# Designing a minibinder against a cadmium efflux accessory protein

The target, a cadmium efflux system accessory protein from Piscirickettsia: MITSKKLSKILKAFSDENRRLILWFLQKRELCVCELEQLLPISQPTISNHLRMLSDLDLVDSYKEGRWVIYQKKCNQDALVINILKPIYCAMDLTGQYESQLEKLKIIFKDNLC

The starting binder, 85 residues long: GLSAVEYFKANKGVSSKQDFRDVVEDYLKKALEEMKDDSMDDDAFDLFLEIMNEQLKEFNKRVDNLTDEQMKKLKAKIDEIFSRQ

A model of the two together, with the target as the first chain:
Amino acid sequence: MITSKKLSKILKAFSDENRRLILWFLQKRELCVCELEQLLPISQPTISNHLRMLSDLDLVDSYKEGRWVIYQKKCNQDALVINILKPIYCAMDLTGQYESQLEKLKIIFKDNLC
Amino acid sequence: GLSAVEYFKANKGVSSKQDFRDVVEDYLKKALEEMKDDSMDDDAFDLFLEIMNEQLKEFNKRVDNLTDEQMKKLKAKIDEIFSRQ
């Protein structure tokens, strides 16, 4: 059962635009840090710190694939967390604010970047 | 109440920029109302509102600057999103 404190920490993490974007991209597909760097105006060390924070909140999982660490949205996520975050993701889908980054997402792949 | 999907279908893909703003705003407001009564404390709900209001503001800026072709694409995206509901 998720606590009110945990939920507040999750929503506070979402107040940072780059952390919100990382989670939104991971709704679309799994990504490594170098792929995320192509999508965001921040450095790989900063992205890694965001991913660590998100992992600490049980919002992302990771696994190794060869030389890459691959990040994905948390498997079997708490239903309350899904219901809270889903409207936010839907709103981000509608804004078109990051449409150019979504187009990049279709063509980037780690084999050419890392 | 009437979901944004049911409203959008009943209005046959609303044709004006203001119709778009109204449909999406109504959907987001109803989603907020449904979340209010469940398991959020006041502080969490305020953060949720801040995030949603920021997204609604960005959506309204997008709609203000759309061409007719871009409006067509936005309609298709809204249909896709709401079909996942």
């Amino acid at each position: 059962m998720i606590t009110s404190k945990k939920l507040s920490k999750i929503l506070k993490a979402f107040s940072d635009e780059n952390r919100r974007l990382i989670l939104w991209f991971l709704q679309k597909r799994e990504l490594c840090v170098c792929e995320l760097e192509q999508l965001l105006p921040i450095s790989q060390p900063t992205i890694s710190n965001h991913l660590r924070m998100l992992s600490d909140l049980d919002l992302v999982d990771s696994y190794k694939e060869g030389r890459w660490v691959i990040y994905q949205k948390k498997c079997n996520q708490d239903a309350l967390v899904i219901n809270i975050l889903k409207p936010i993701y839907c709103a981000m889908d509608l804004t078109g604010q990051y449409e150019s980054q979504l187009e990049k997402l279709k063509i980037i792949f780690k084999d050419n970047l890392c | 109440g009437l979901s944004a999907v049911e409203y959008f279908k009943a209005n046959k893909g609303v044709s004006s920029k203001q119709d778009f703003r109204d449909v999406v705003e109504d959907y987001l407001k109803k989603a907020l109302e449904e979340m209010k009564d469940d398991s959020m404390d006041d502080d969490a709900f305020d953060l949720f509102l801040e995030i949603m209001n920021e997204q609604l503001k960005e959506f309204n800026k997008r709609v203000d600057n759309l061409t007719d072709e871009q409006m067509k694409k936005l309609k298709a995206k809204i249909d896709e999103i709401f079909s996942r509901q």

The site joins two stretches of the target. One runs from Ser4 to Arg20, and the other follows a helix from Ile84 to Thr95 into the loop at Gly96 and Gln97. The binder meets them with its second, third and fourth helices and a connecting loop.

All structures and outcomes here are computed, and none is measured. Each round makes replacements in the incumbent, the best binder so far, and is judged against it.

## Round 1

From what the model says, glutamate 54 to tyrosine with lysine 77 to histidine likely diminishes binding. In the incumbent, Glu54 on helix 3 forms a salt bridge with the target's Arg20, while Lys77 on helix 4 hydrogen-bonds to the backbone of the target's Asp93. The variant has no reliable pose. Losing the charge pair is a plausible cause, but the replacements cannot be separated.

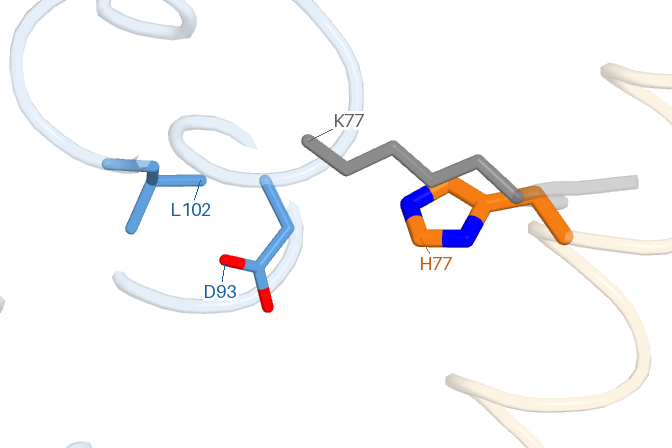
Lysine 77 to histidine near the target's Asp93 and Leu102, with the old side chain gray, the new one orange and target residues blue. The close-ups each come from a single predicted structure, whose polar contacts are dashed; the text counts only contacts that most of the models share.

## Round 2

Glutamine 55 to isoleucine with phenylalanine 59 to asparagine produces looser predicted binding. These helix 3 positions originally rest on the target's Ala91 and Leu94, respectively, and the model cannot place the variant with confidence. A small amide is probably a poor substitute for an aromatic ring against leucine, though the branched isoleucine may also contribute.

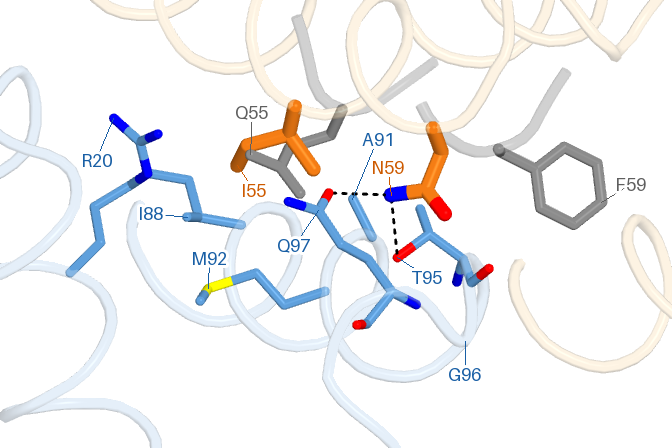
Glutamine 55 to isoleucine and phenylalanine 59 to asparagine, with target residues including Ala91, Met92 and Thr95.

## Round 3

With arginine 62 to asparagine, engagement with the target likely remains steady. Arg62, on helix 3, hydrogen-bonds to the target's Leu94 backbone, lies against Thr95 and Gly96, and pairs with Glu99. Asparagine only grazes Thr95, but the binder's Lys77 picks up the salt bridge to Glu99, which may compensate. The incumbent stays.

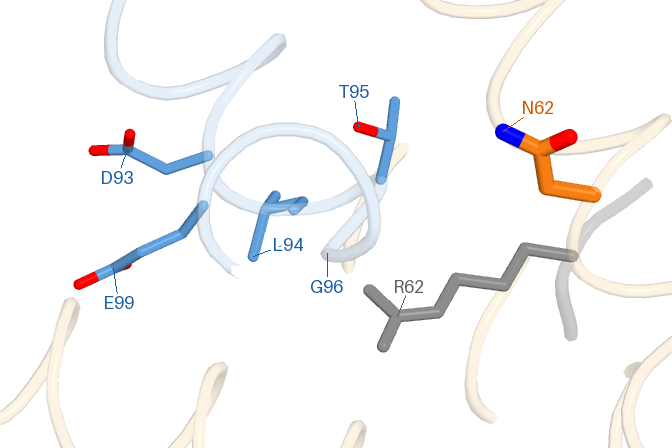
Arginine 62 to asparagine beside the target's Leu94, Thr95, Gly96 and Glu99.

## Round 4

For binding to the target, phenylalanine 82 to leucine is predicted to be beneficial. The phenylalanine on helix 4 has no lasting target contact, whereas leucine reaches the target's Leu94. The binder's Tyr27 also settles against Cys90 and Leu94, although some contacts go, including Arg62's backbone hydrogen bond. The smaller side chain may let the helices close better around the target's leucine. Leu82 is carried forward.

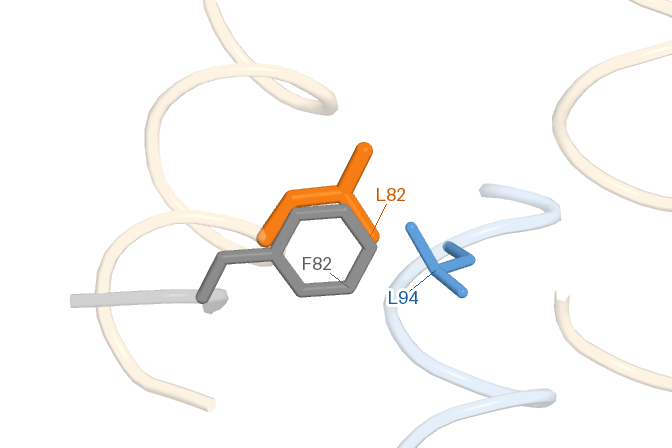
Phenylalanine 82 to leucine beside the target's Leu94.

## Round 5

Take methionine 52 to leucine, on helix 3: it is expected to help binding. Methionine touches the target's Pro87, Ile88 and Ala91, and leucine keeps only the first two. However, the binder's Phe48 regains the target's Ile84 and Arg62 recovers its backbone hydrogen bond, while a few other contacts lapse. A less flexible hydrophobic side chain may seat the helix better. Leu52 is kept.

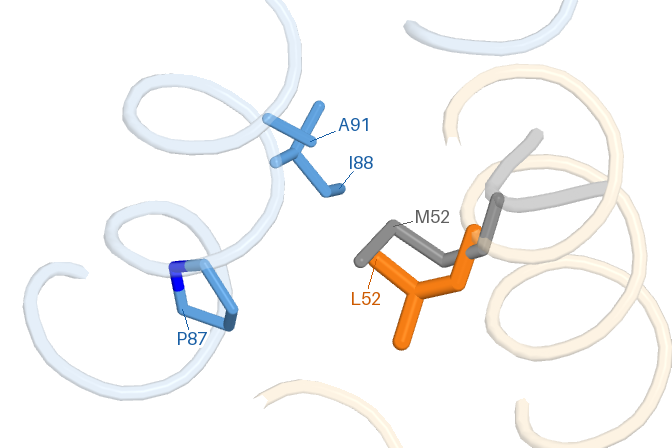
Methionine 52 to leucine against the target's Pro87, Ile88 and Ala91.

## Round 6

The mutant combining leucine 47 to lysine with leucine 82 to phenylalanine should bind far less avidly than the incumbent. No dependable pose emerges. Leu47, on helix 3, lies against the target's Lys12, so lysine there could bring like charges together. The other replacement undoes round 4, although Leu82 by now has no steady target contact. Both may contribute.

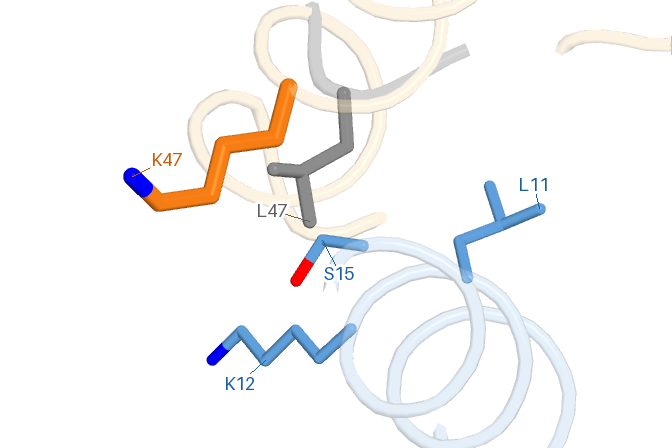
Leucine 47 to lysine near the target's Leu11, Lys12 and Ser15.

## Round 7

The model says arginine 62 to leucine likely diminishes binding severely, leaving the complex without a trustworthy pose. Leucine's side chain can supply neither the hydrogen bond to the target's Leu94 backbone nor the salt bridge to Glu99. Yet asparagine gave up both at no apparent cost in an earlier background, so the position may need polarity more than arginine itself.

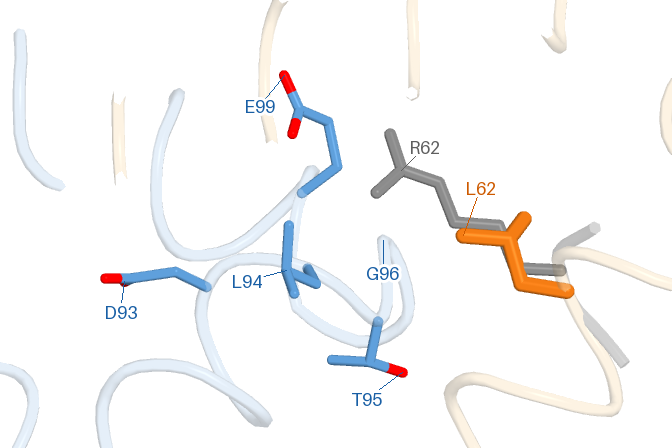
Arginine 62 to leucine near the target's Leu94, Thr95 and Glu99.

## Round 8

Glutamine 55 to lysine with arginine 62 to glutamate produces looser computed binding. Lys55 keeps the contact with the target's Ala91 and hydrogen-bonds to Tyr98, but brings a positive charge close to Arg20. Glu62 stays on the target's Thr95 and trades the Leu94 backbone hydrogen bond for one to Gly96, losing the Glu99 salt bridge. Less favorable electrostatics at either position could outweigh the new bonds.

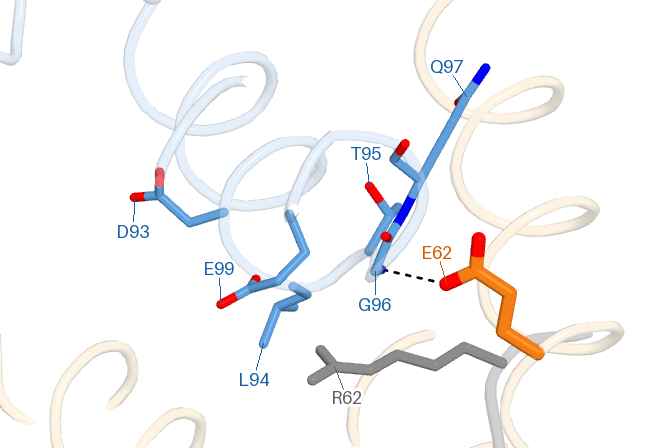
Arginine 62 to glutamate beside the target's Leu94, Thr95, Gly96 and Glu99.

## Round 9

With lysine 77 to arginine, engagement likely fades. Lysine rests on the target's Asp93, whereas arginine only brushes Asp93 and Leu102. The binder's Arg62 shifts its backbone hydrogen bond from Leu94 to Thr95, and Glu58 loses Thr95. Since the charge is unchanged, the bulkier group may be disturbing the local fit.

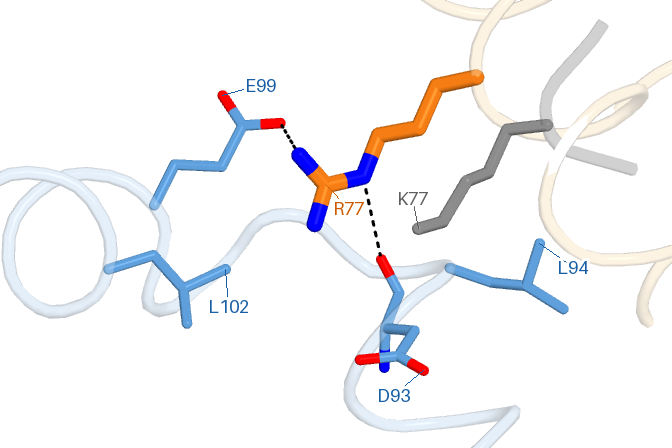
Lysine 77 to arginine near the target's Asp93, Glu99 and Leu102.

## Round 10

Together, leucine 47 to valine, glutamate 54 to valine and glutamine 55 to asparagine are predicted to be strongly detrimental. The old side chains meet the target's Lys12, Arg20 and Ala91, respectively, and the variant's placement is uncertain. All three replacements shorten side chains, the salt bridge becomes impossible, and valines are poor helix formers. Their individual shares are unknown.

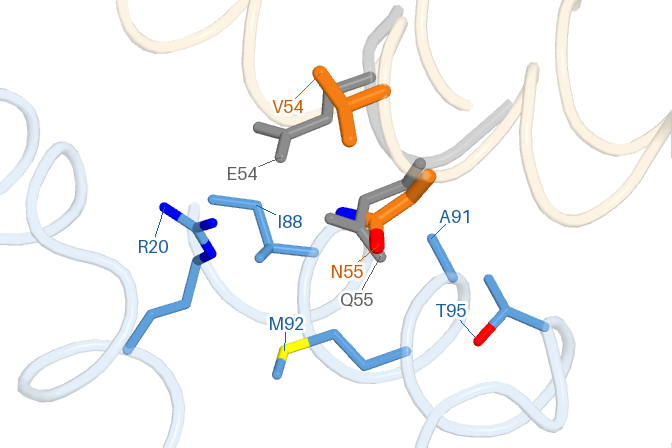
Glutamine 55 to asparagine and glutamate 54 to valine, with target residues including Arg20 and Ala91.

## Round 11

Consider serine 39 to glycine, leucine 47 to alanine and lysine 77 to glutamate: together they are expected to help binding. Each position nevertheless loses contact. In the loop, Gly39 merely skims the target's Ser4, where serine made a backbone hydrogen bond, and Ala47 and Glu77 let go of the target's Lys12 and Asp93.

Helix 2 meanwhile changes its grip: Leu28 and Leu32 reach the target's Pro87, and Leu28 also meets Ala91, while Val24, Tyr27 and Ala31 lose contacts. That reseating may explain the gain, but no single replacement can be credited. All three are carried forward.

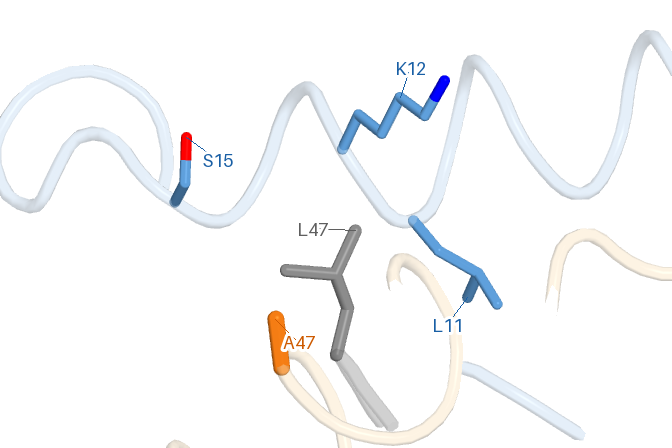
Leucine 47 to alanine near the target's Leu11, Lys12 and Ser15.

## Round 12

The phenylalanine 45 to tyrosine mutant should bind about as avidly as the incumbent. On helix 3, phenylalanine touches the target's Leu11 and tyrosine does not. The binder's Met40 takes up that contact, perhaps offsetting the loss, and helix 2 exchanges some contacts around the target's Pro87. Phe45 stays.

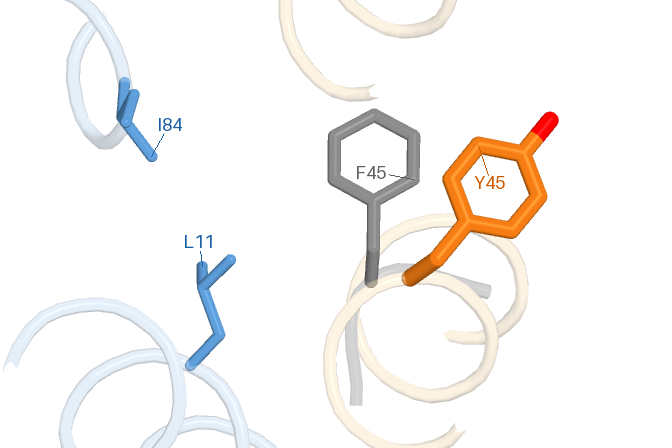
Phenylalanine 45 to tyrosine near the target's Leu11 and Ile84.

## Round 13

By the model's account, tyrosine 7 to lysine with leucine 49 to alanine likely enhances binding. Neither position, on helices 1 and 3, has a steady target contact before or after, so there is no direct explanation. The effect may pass through the binder's fold, since Val24 regains the target's Leu94 and Tyr27 meets Pro87 and Cys90, while Leu28 and Leu32 leave Pro87. Both replacements are kept.

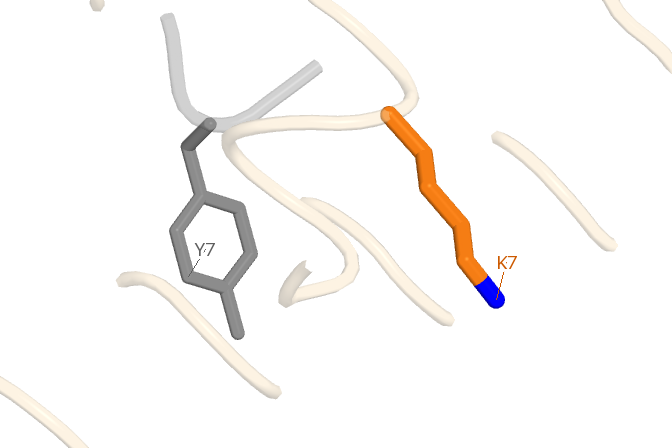
Tyrosine 7 to lysine, with the old binder laid onto the new pose and no target residue near enough to draw.

## Round 14

Isoleucine 51 to glycine produces much looser predicted binding, with no convincing pose. From the middle of helix 3, Ile51 spans the target's Phe14, Arg20 and Ile88, linking both stretches of the site. Glycine probably leaves a cavity there and destabilizes the helix too.

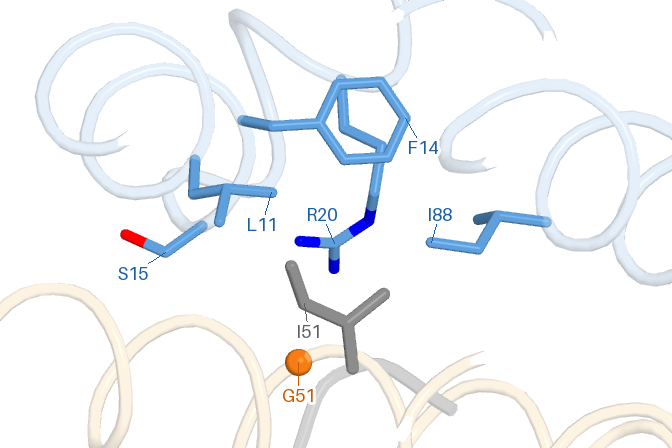
Isoleucine 51 to glycine facing the target's Phe14, Arg20 and Ile88.

## Round 15

With glutamine 55 to lysine and glutamate 58 to proline, engagement likely fades sharply. Gln55 now lies against the target's Ala91, Met92 and Thr95, and Glu58 against Thr95 and Gln97. The variant cannot be placed reliably. Proline probably disrupts helix 3, and lysine may again approach the target's Arg20.

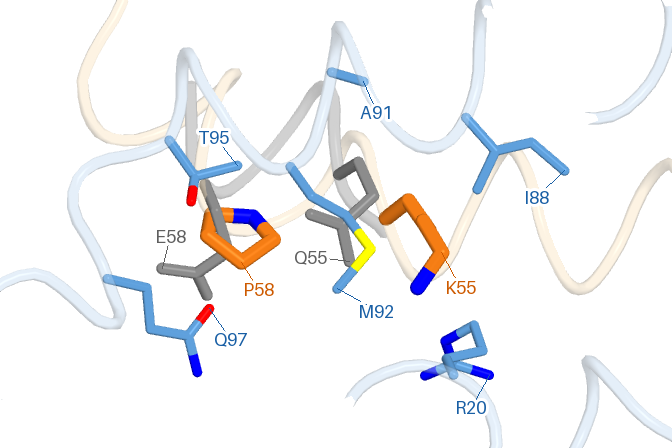
Glutamine 55 to lysine and glutamate 58 to proline, with target residues including Arg20, Ala91, Thr95 and Gln97.

## Round 16

For binding, leucine 28 to asparagine with glutamate 77 to glutamine is computed to be detrimental. Gln77 hydrogen-bonds to the target's Asp93 backbone and rests on Leu94, both of which glutamate hardly reaches. But Asn28 gives up leucine's contact with the target's Ala91, and the binder's Val24 and Arg84 lose Leu94 and Cys90. Weaker hydrophobic packing from helix 2 is a plausible, though unisolated, cause.

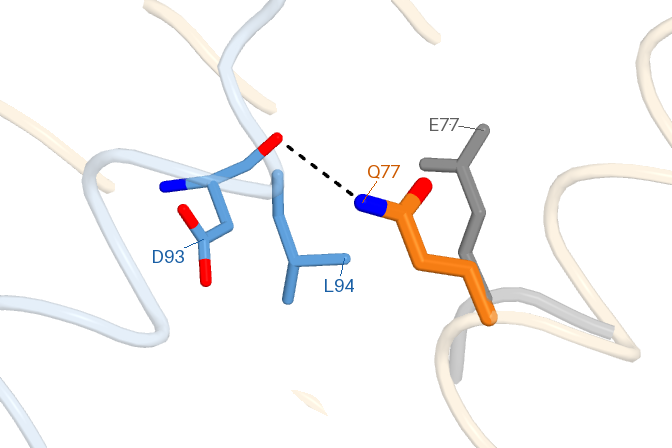
Glutamate 77 to glutamine beside the target's Asp93 and Leu94.

## The final design and what the target wants

The best design comes from round 13 and carries Lys7, Gly39, Ala47, Ala49, Leu52, Glu77 and Leu82. It has a confidently modelled interface and is predicted to bind far better than the start.

Its sequence: GLSAVEKFKANKGVSSKQDFRDVVEDYLKKALEEMKDDGMDDDAFDAFAEILNEQLKEFNKRVDNLTDEQMKKLKAEIDEILSRQ

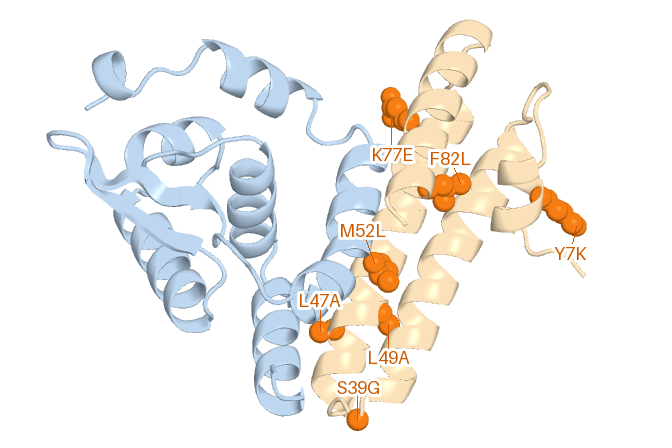
The final complex, with the target pale blue, the binder pale orange and side chains that differ from the start as orange spheres.

The predictions favor a hydrophobic center on binder helix 3, with Phe48, Ile51 and Leu52 covering the target's Leu11, Phe14, Pro87 and Ile88. Binder Val24, Phe59, Ile78 and Ile81 surround the target's Leu94, while Tyr27, Leu28 and Ala31 cover the patch formed by Pro87, Cys90 and Ala91. At binder positions 52 and 82, leucine is preferred to the original methionine and phenylalanine.

Around that center, the favored design pairs binder Glu54 with the target's Arg20, Asp41 with Lys12, and Arg84 with Asp93. It keeps glutamine at 55 and a polar side chain at 62, while 47 and 77 need not make steady contact at all.

The models argue against glycine at binder position 51, leucine at 62 and arginine at 77. Less certainly, because these come only in combinations, they discourage proline within helix 3, positive charge near the target's Lys12 or Arg20, and small polar side chains at binder positions 28 and 59.